Side-chain substitutions in a minibinder against a Herbiconiux response regulatory domain

An exposed strand edge beside a helical surface poses a mixed chemical problem. A binder has to satisfy backbone hydrogen-bonding groups, cover nonpolar side chains and accommodate nearby charges, all in competition with water. Here the site belonged to a response regulatory domain-containing protein from Herbiconiux, and the binder was a 63-residue minibinder.

Target sequence: MGIQLSVSAPEGARVAIVSKDALFTGGLRHWLGSNDPQLDVVLAATSWGDLLHDPDFPTDLVILDAASSTRNSVESRVRTLRATGTAVLVMTTTGIGDDPQRAVSAGAFCVLDKSVPLGLIDEMARGAVGLPITHRG

Starting binder: MEIKLLKFEKFLIPNDDDDDDYDDDFTLYVFEFEVGKKAEIIIIIFENKKGKIPIKIKIRFFR

A model of the two together, with the target as the first chain:
Amino acid sequence: MGIQLSVSAPEGARVAIVSKDALFTGGLRHWLGSNDPQLDVVLAATSWGDLLHDPDFPTDLVILDAASSTRNSVESRVRTLRATGTAVLVMTTTGIGDDPQRAVSAGAFCVLDKSVPLGLIDEMARGAVGLPITHRG
Amino acid sequence: MEIKLLKFEKFLIPNDDDDDDYDDDFTLYVFEFEVGKKAEIIIIIFENKKGKIPIKIKIRFFR
Repeated sequence: MGIQLSVSAPEGARVAIVSKDALFTGGLRHWLGSNDPQLDVVLAATSWGDLLHDPDFPTDLVILDAASSTRNSVESRVRTLRATGTAVLVMTTTGIGDDPQRAVSAGAFCVLDKSVPLGLIDEMARGAVGLPITHRG
Repeated sequence: MEIKLLKFEKFLIPNDDDDDDYDDDFTLYVFEFEVGKKAEIIIIIFENKKGKIPIKIKIRFFR
């Protein structure tokens, strides 16, 4: 039995990425570290269980890769994260059909295709945690 | 200083087959408190039969 404490800073946000896609995770983490230090990626997990057990969870935002999970588990995971006060972005490889509606109904801020420009992911992540949109473009 | 319970929620979290070590269902308990109109505290408990996730406490101070 242990207790872990997280304190949210009002001028920034702690971010988790949950994905088995190492190129996506590495690329996004590098891009945000170079271009938006207010979004601090403090953990990257390759599974749902690893996220929940990570000492840096909870974070302010989780970027959840739906392509790394079963379709039915994404909705439940989004509901769980939202219940803990955590904002959620869902990433997909196709971004089509009823899957986006179910994730958003469960509380995700939005659903993005992993192929969108990383700057768009940055903008949506800022929106999800209530940070102002930067003029970076 | 007054502590006010804002919300208590209990959820059953279905088993996720991504990880062998985490094959049990979880019960999620979330307690949300307001402390003296200056802070929000969220206590998060993931409970399963193996009991391995630490209790998580999130504090957010208002401006």

All structures and binding effects described here were predicted by computation, not measured in a laboratory.

At the start, the binder's fourth strand paired with the target's strand from G2 to S8, while its other strands and an acidic loop faced the target's helices. Each step made substitutions in the reference, meaning the best design so far. Below, target residues are identified as such, and all others belong to the binder.

The first step, E32R in strand 2 with K58H in strand 4, was likely a large improvement. K58 had hydrogen-bonded to the backbone of target G85. Histidine instead bonded to target S6 and S8 and lay against target V7 and P58, suggesting that a compact polar ring suited this strand. R32 only grazed the target, where glutamate had made no lasting contact. Their separate contributions were unresolved, and both entered the reference.

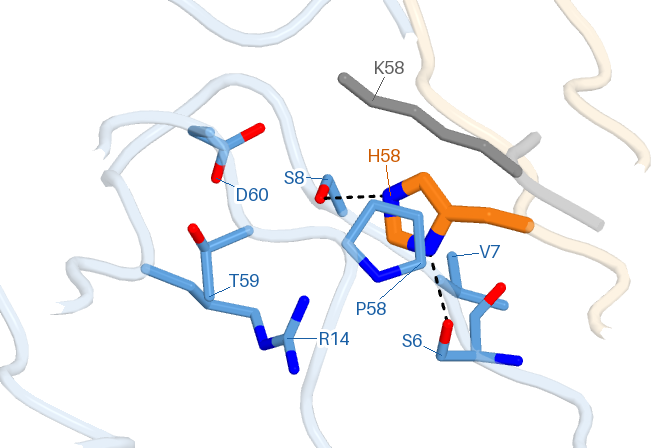
K58H near target S6, V7, S8 and P58, with the old side chain gray, the new one orange and target residues blue. Throughout, dashed lines are the polar contacts of just the one model drawn; the text follows the consensus of the predictions, so the two can differ.

For L28I in strand 2 with F46Q in strand 3, the prediction was looser binding. L28 and F46 had both rested on target L52, with F46 also covering target H53. Isoleucine merely brushed target T80, and glutamine offered a hydrogen bond to the backbone of target L52. That bond probably could not repay the lost nonpolar contact, and the pair was dropped.

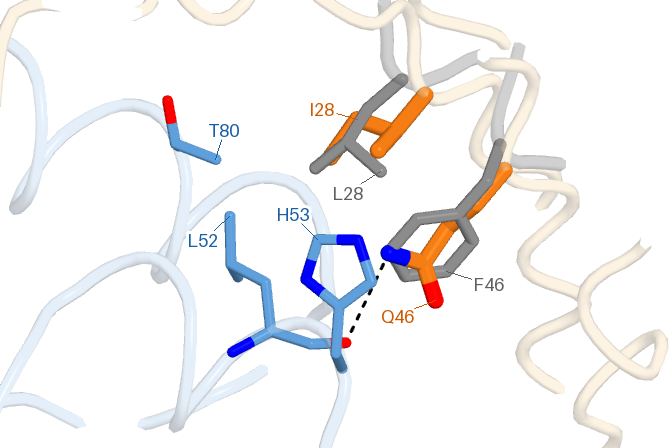
L28I and F46Q beside target L52, H53 and T80.

F11N in strand 1 with F61E in strand 4 likely made a looser binder than the reference. Asparagine gave up the ring's contacts with target T80 and A83. Glutamate still reached target P10, but lost the packing against target V7 and the backbone bond to target S8. Either exchange of a ring for a polar group could have been responsible.

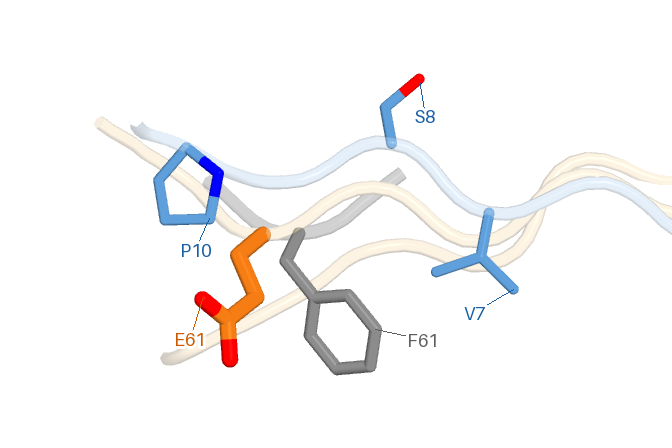
F61E beside target V7, S8 and P10.

Given H58M and, at the binder's C-terminus, R63M, the variant was expected to fall far short of the reference. M58 still touched target S6 and P58 but lacked histidine's hydrogen bonds. R63 had bonded to the backbone of target P10, G12 and V129, whereas M63 hardly reached the surface. Lost polar bonding was a plausible cause, though the cost could not be divided between the sites.

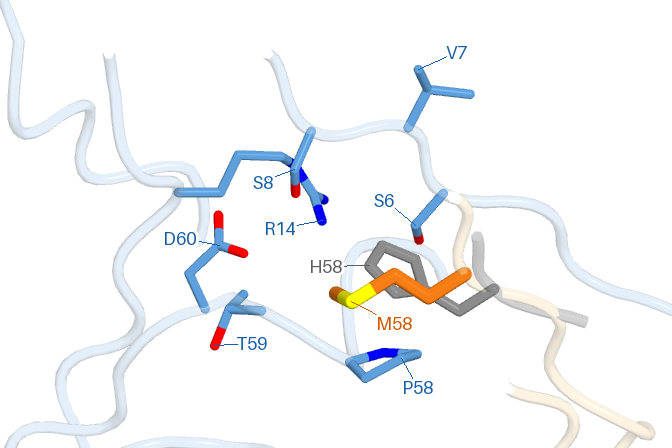
H58M among target S6, V7, S8 and P58.

I57S, in strand 4, was classed as affinity-reducing in the prediction. Serine kept the backbone pairing with target Q4 and S6 and added a bond to the backbone of target Q4, but isoleucine's contact with target L5 disappeared. The paired strands apparently benefited from nonpolar side-chain contact as well as hydrogen bonds.

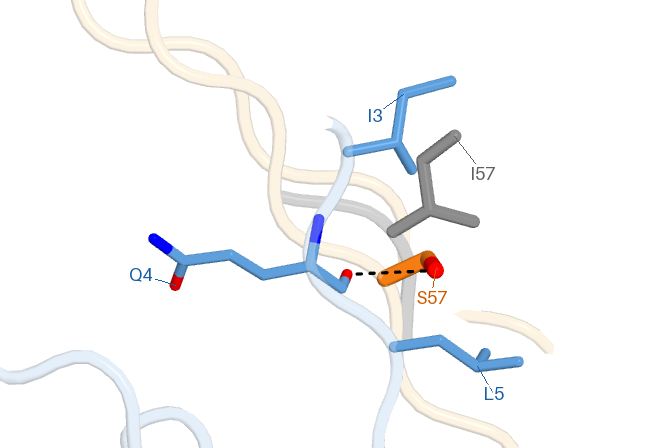
I57S opposite target I3, Q4 and L5.

R60E, further along that strand, was likely a large setback. Arginine had formed a salt bridge with target D60 and donated hydrogen bonds to the backbone of target T59 and G85. Glutamate cannot donate those bonds and would presumably be repelled by the aspartate. The variant could not be placed reliably on the target, so this explanation rested on the old contacts alone.

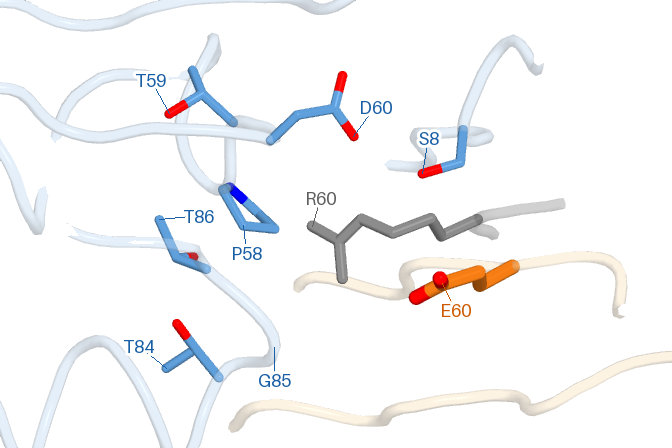
R60E near target S8, T59, D60 and G85.

As for F26N in strand 2, the binder was predicted to hold the target more loosely. Phenylalanine had covered the target's helical residues L52 and H53, while the smaller, polar asparagine only skimmed the histidine. This patch seemed to need a broad nonpolar partner.

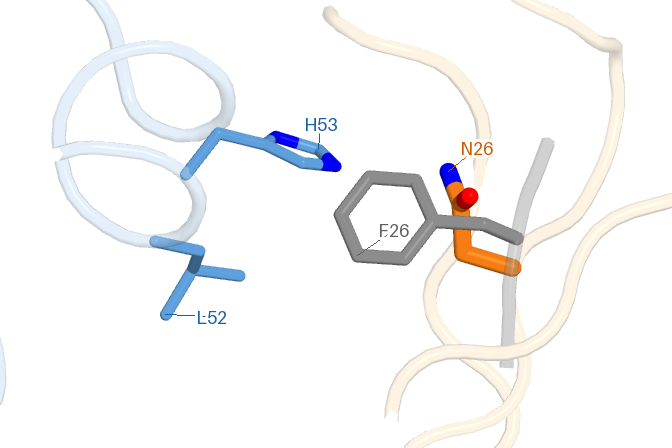
F26N beside target L52 and H53.

F46Y with I53L, in strand 4, likely made the binder tighter than the reference. Tyrosine preserved the ring's packing against target L52 and H53 and added a hydrogen bond to the backbone of target L52. It thus combined what phenylalanine and glutamine had offered separately. Position 53 only brushed target M1 and G2 before and after, but neither substitution was tested alone. Both were carried forward.

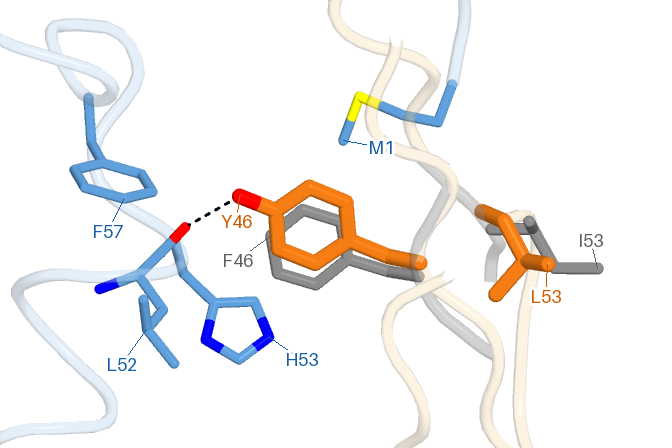
F46Y and I53L with target M1, L52, H53 and F57.

With F26Y, the variant was expected to bind less well than this new reference. Tyrosine stayed against target H53 but lost target L52, and its hydroxyl gained no hydrogen bond to the target. The contrast with position 46 suggested that a hydroxyl at an interface needs a partner to offset the cost of shedding water.

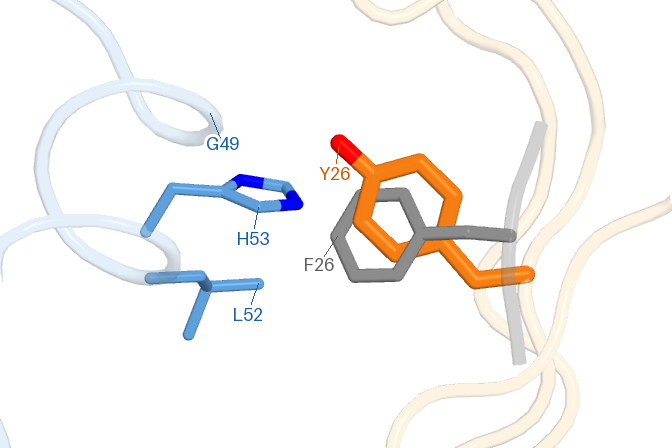
F26Y near target G49, L52 and H53.

F11Y with D16N, in the acidic loop, was predicted to be affinity-reducing. Y11 kept the contacts with target T80 and A83. Neutral N16 lost aspartate's salt bridge to target R77 and only grazed target R71, while the bridge from D17 to target K20 also vanished. This step could not distinguish the effect of the added hydroxyl from that of the altered loop.

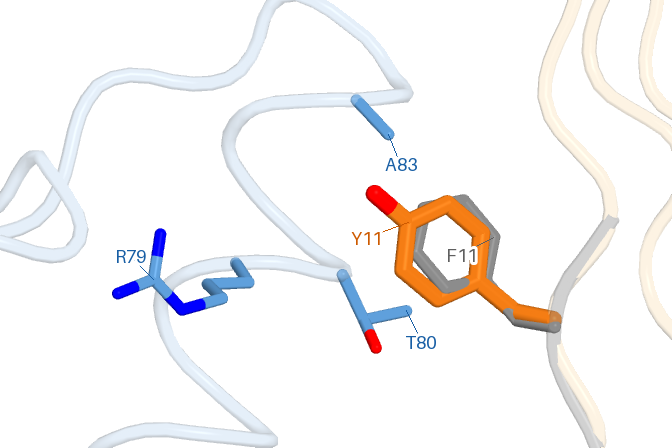
F11Y beside target R79, T80 and A83.

D16A alone was likely a wash, and the reference stayed. The same salt bridges disappeared, while P14 gained contact with target N72 and Y22 bonded to target D50. The charge at position 16 therefore seemed dispensable, perhaps because the loop could rearrange. That cast suspicion on F11Y in the previous step, although asparagine and alanine need not behave alike.

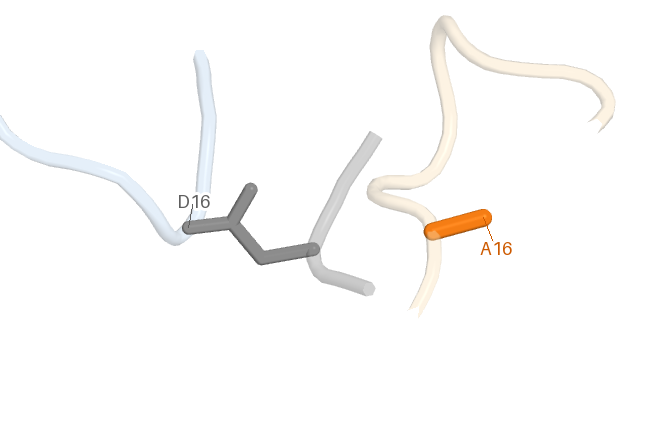
D16A with the old binder laid onto the new pose, and no target residue close enough to be drawn.

In the case of R63K, predicted binding was about the same as the reference's. Lysine kept the bond to the backbone of target G12 and lay against target P10, V129 and L131, though arginine's other hydrogen bonds were lost. Either long, positive side chain appeared adequate, and arginine was retained.

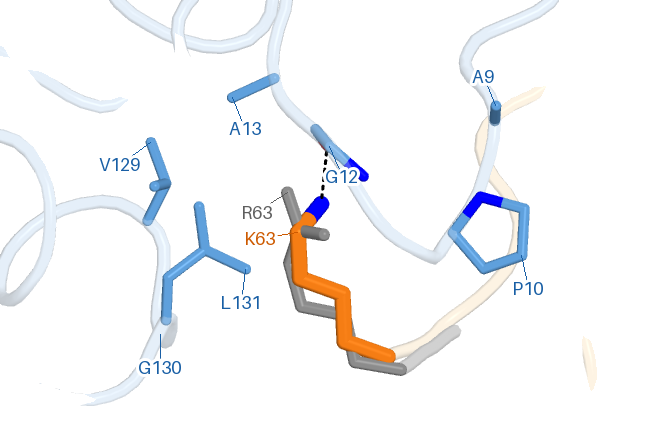
R63K among target P10, G12, V129 and L131.

F61W likely left the binder neither tighter nor looser, and was not kept. Tryptophan stayed on target P10 but gave up the contact with target V7 and the backbone bond to target S8. New contacts elsewhere, including F11 with target R79, may have compensated, but the larger ring brought no evident advantage.

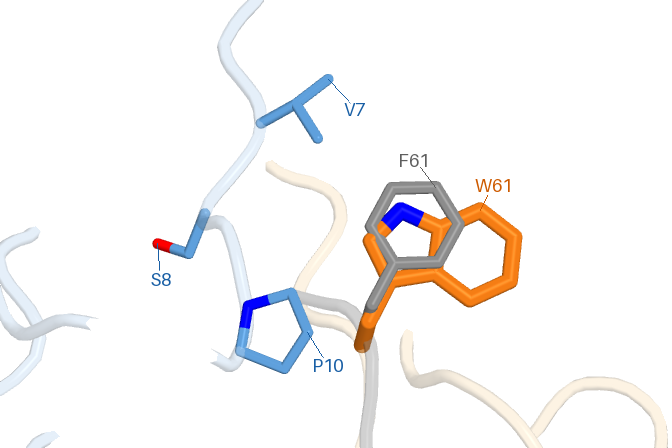
F61W beside target V7, S8 and P10.

Given K56Y in strand 4, binding was expected to fall well below that of the reference. Lysine had hydrogen-bonded to the backbone of target L52, D54 and F57, where a helix gives way to a loop. Tyrosine lay against target Q4, F57 and P58 but made none of those bonds. A rigid ring was probably a poor replacement for an ammonium group able to serve several carbonyls at once.

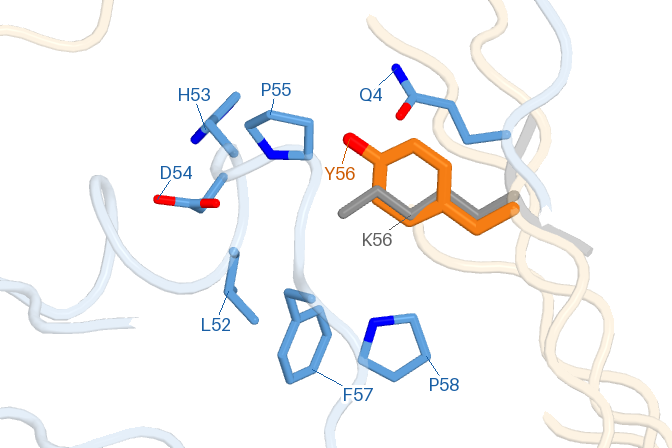
K56Y near target Q4, L52, D54, F57 and P58.

I59S in strand 4 with R63L was likely a setback. I59 had paired with the backbone of target S6 and S8 and leaned on target V7, while R63 had bonded around target P10, G12 and V129. Neither replacement kept a lasting contact, and H58 lost its bond to the backbone of target S6. This end of the binder seemed to have lifted away, through either substitution or both.

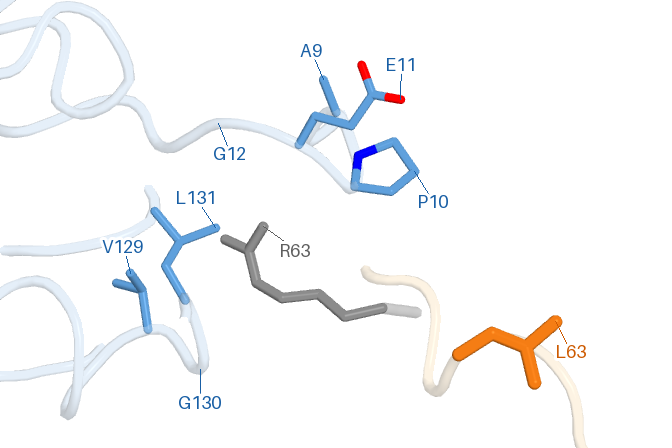
R63L near target P10, G12, V129 and L131.

For N15D, in the acidic loop, the prediction was tighter binding, and the variant became the reference. Asparagine had made no stable contact, and aspartate only just reached target R71. P14 gained contacts with target R71 and N72, while the loop's salt bridges to target K20 and R77 were lost. The added charge may have drawn the loop toward target R71, but these mixed changes did not clearly explain the gain.

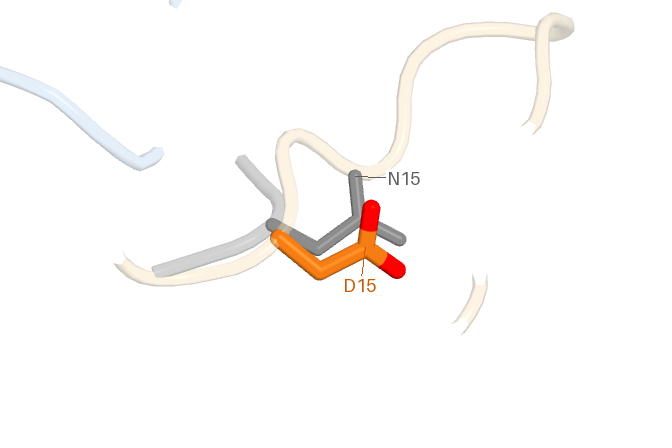
N15D, with no target residue close enough to be drawn.

P54S, early in strand 4, likely made a tighter binder than the reference, and it was kept. Proline had rested against target Q4, whereas serine only brushed target G2, so local contacts did not account for the result. Proline constrains the backbone and often suits strands poorly, so its removal may have eased strain. Elsewhere, D17 gained a salt bridge with target R71.

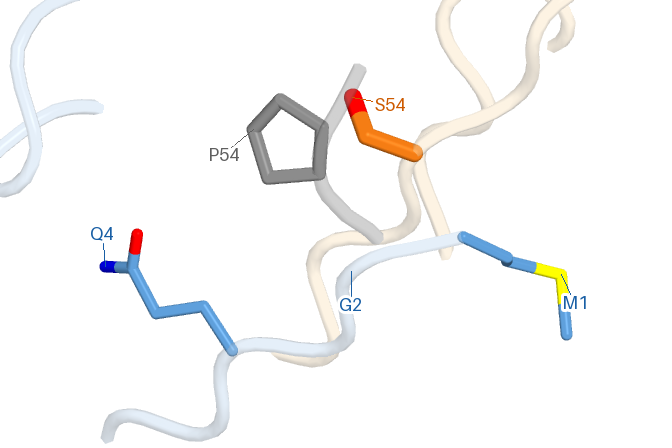
P54S beside target M1, G2 and Q4.

That variant was the best design overall. It carried N15D, E32R, F46Y, I53L, P54S and K58H, had a confidently modelled interface, and was predicted to bind far better than the start.

Final binder: MEIKLLKFEKFLIPDDDDDDDYDDDFTLYVFRFEVGKKAEIIIIIYENKKGKLSIKIHIRFFR

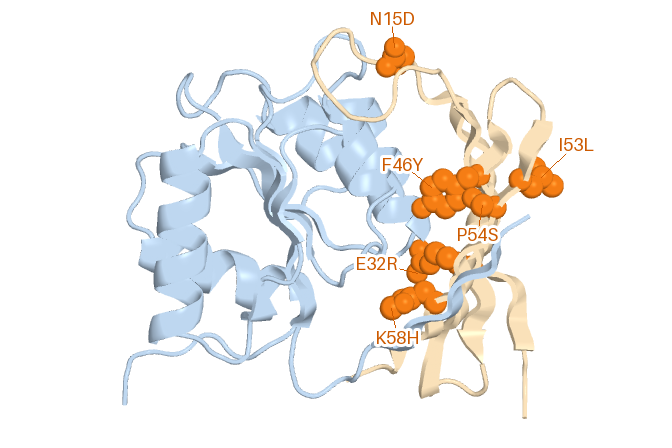
The whole final complex, with the target pale blue, the binder pale orange and the side chains that differ from the start as orange spheres.

For this target, the predictions favored a binder strand paired along target G2 to S8, with alternating side-chain chemistry. On one face, nonpolar I57, I59 and an aromatic ring at 61 covered target L5, V7 and P10. On the other, K56, H58 and R60 supplied hydrogen bonds to the target's backbone and serines, with R60 also meeting the charge of target D60. Arginine or lysine served at 63, and serine was preferred to proline at 54.

Against the target's helices, the predictions favored phenylalanine at 26 and, on evidence from paired substitutions, phenylalanine at 11 and tyrosine at 46. The loop did better with aspartate at 15, although its individual salt bridges seemed replaceable. The changes to avoid, by these predictions, were charge reversal at 60, tyrosine at 56, methionines at 58 and 63 together, and small polar residues where the target presented nonpolar surface.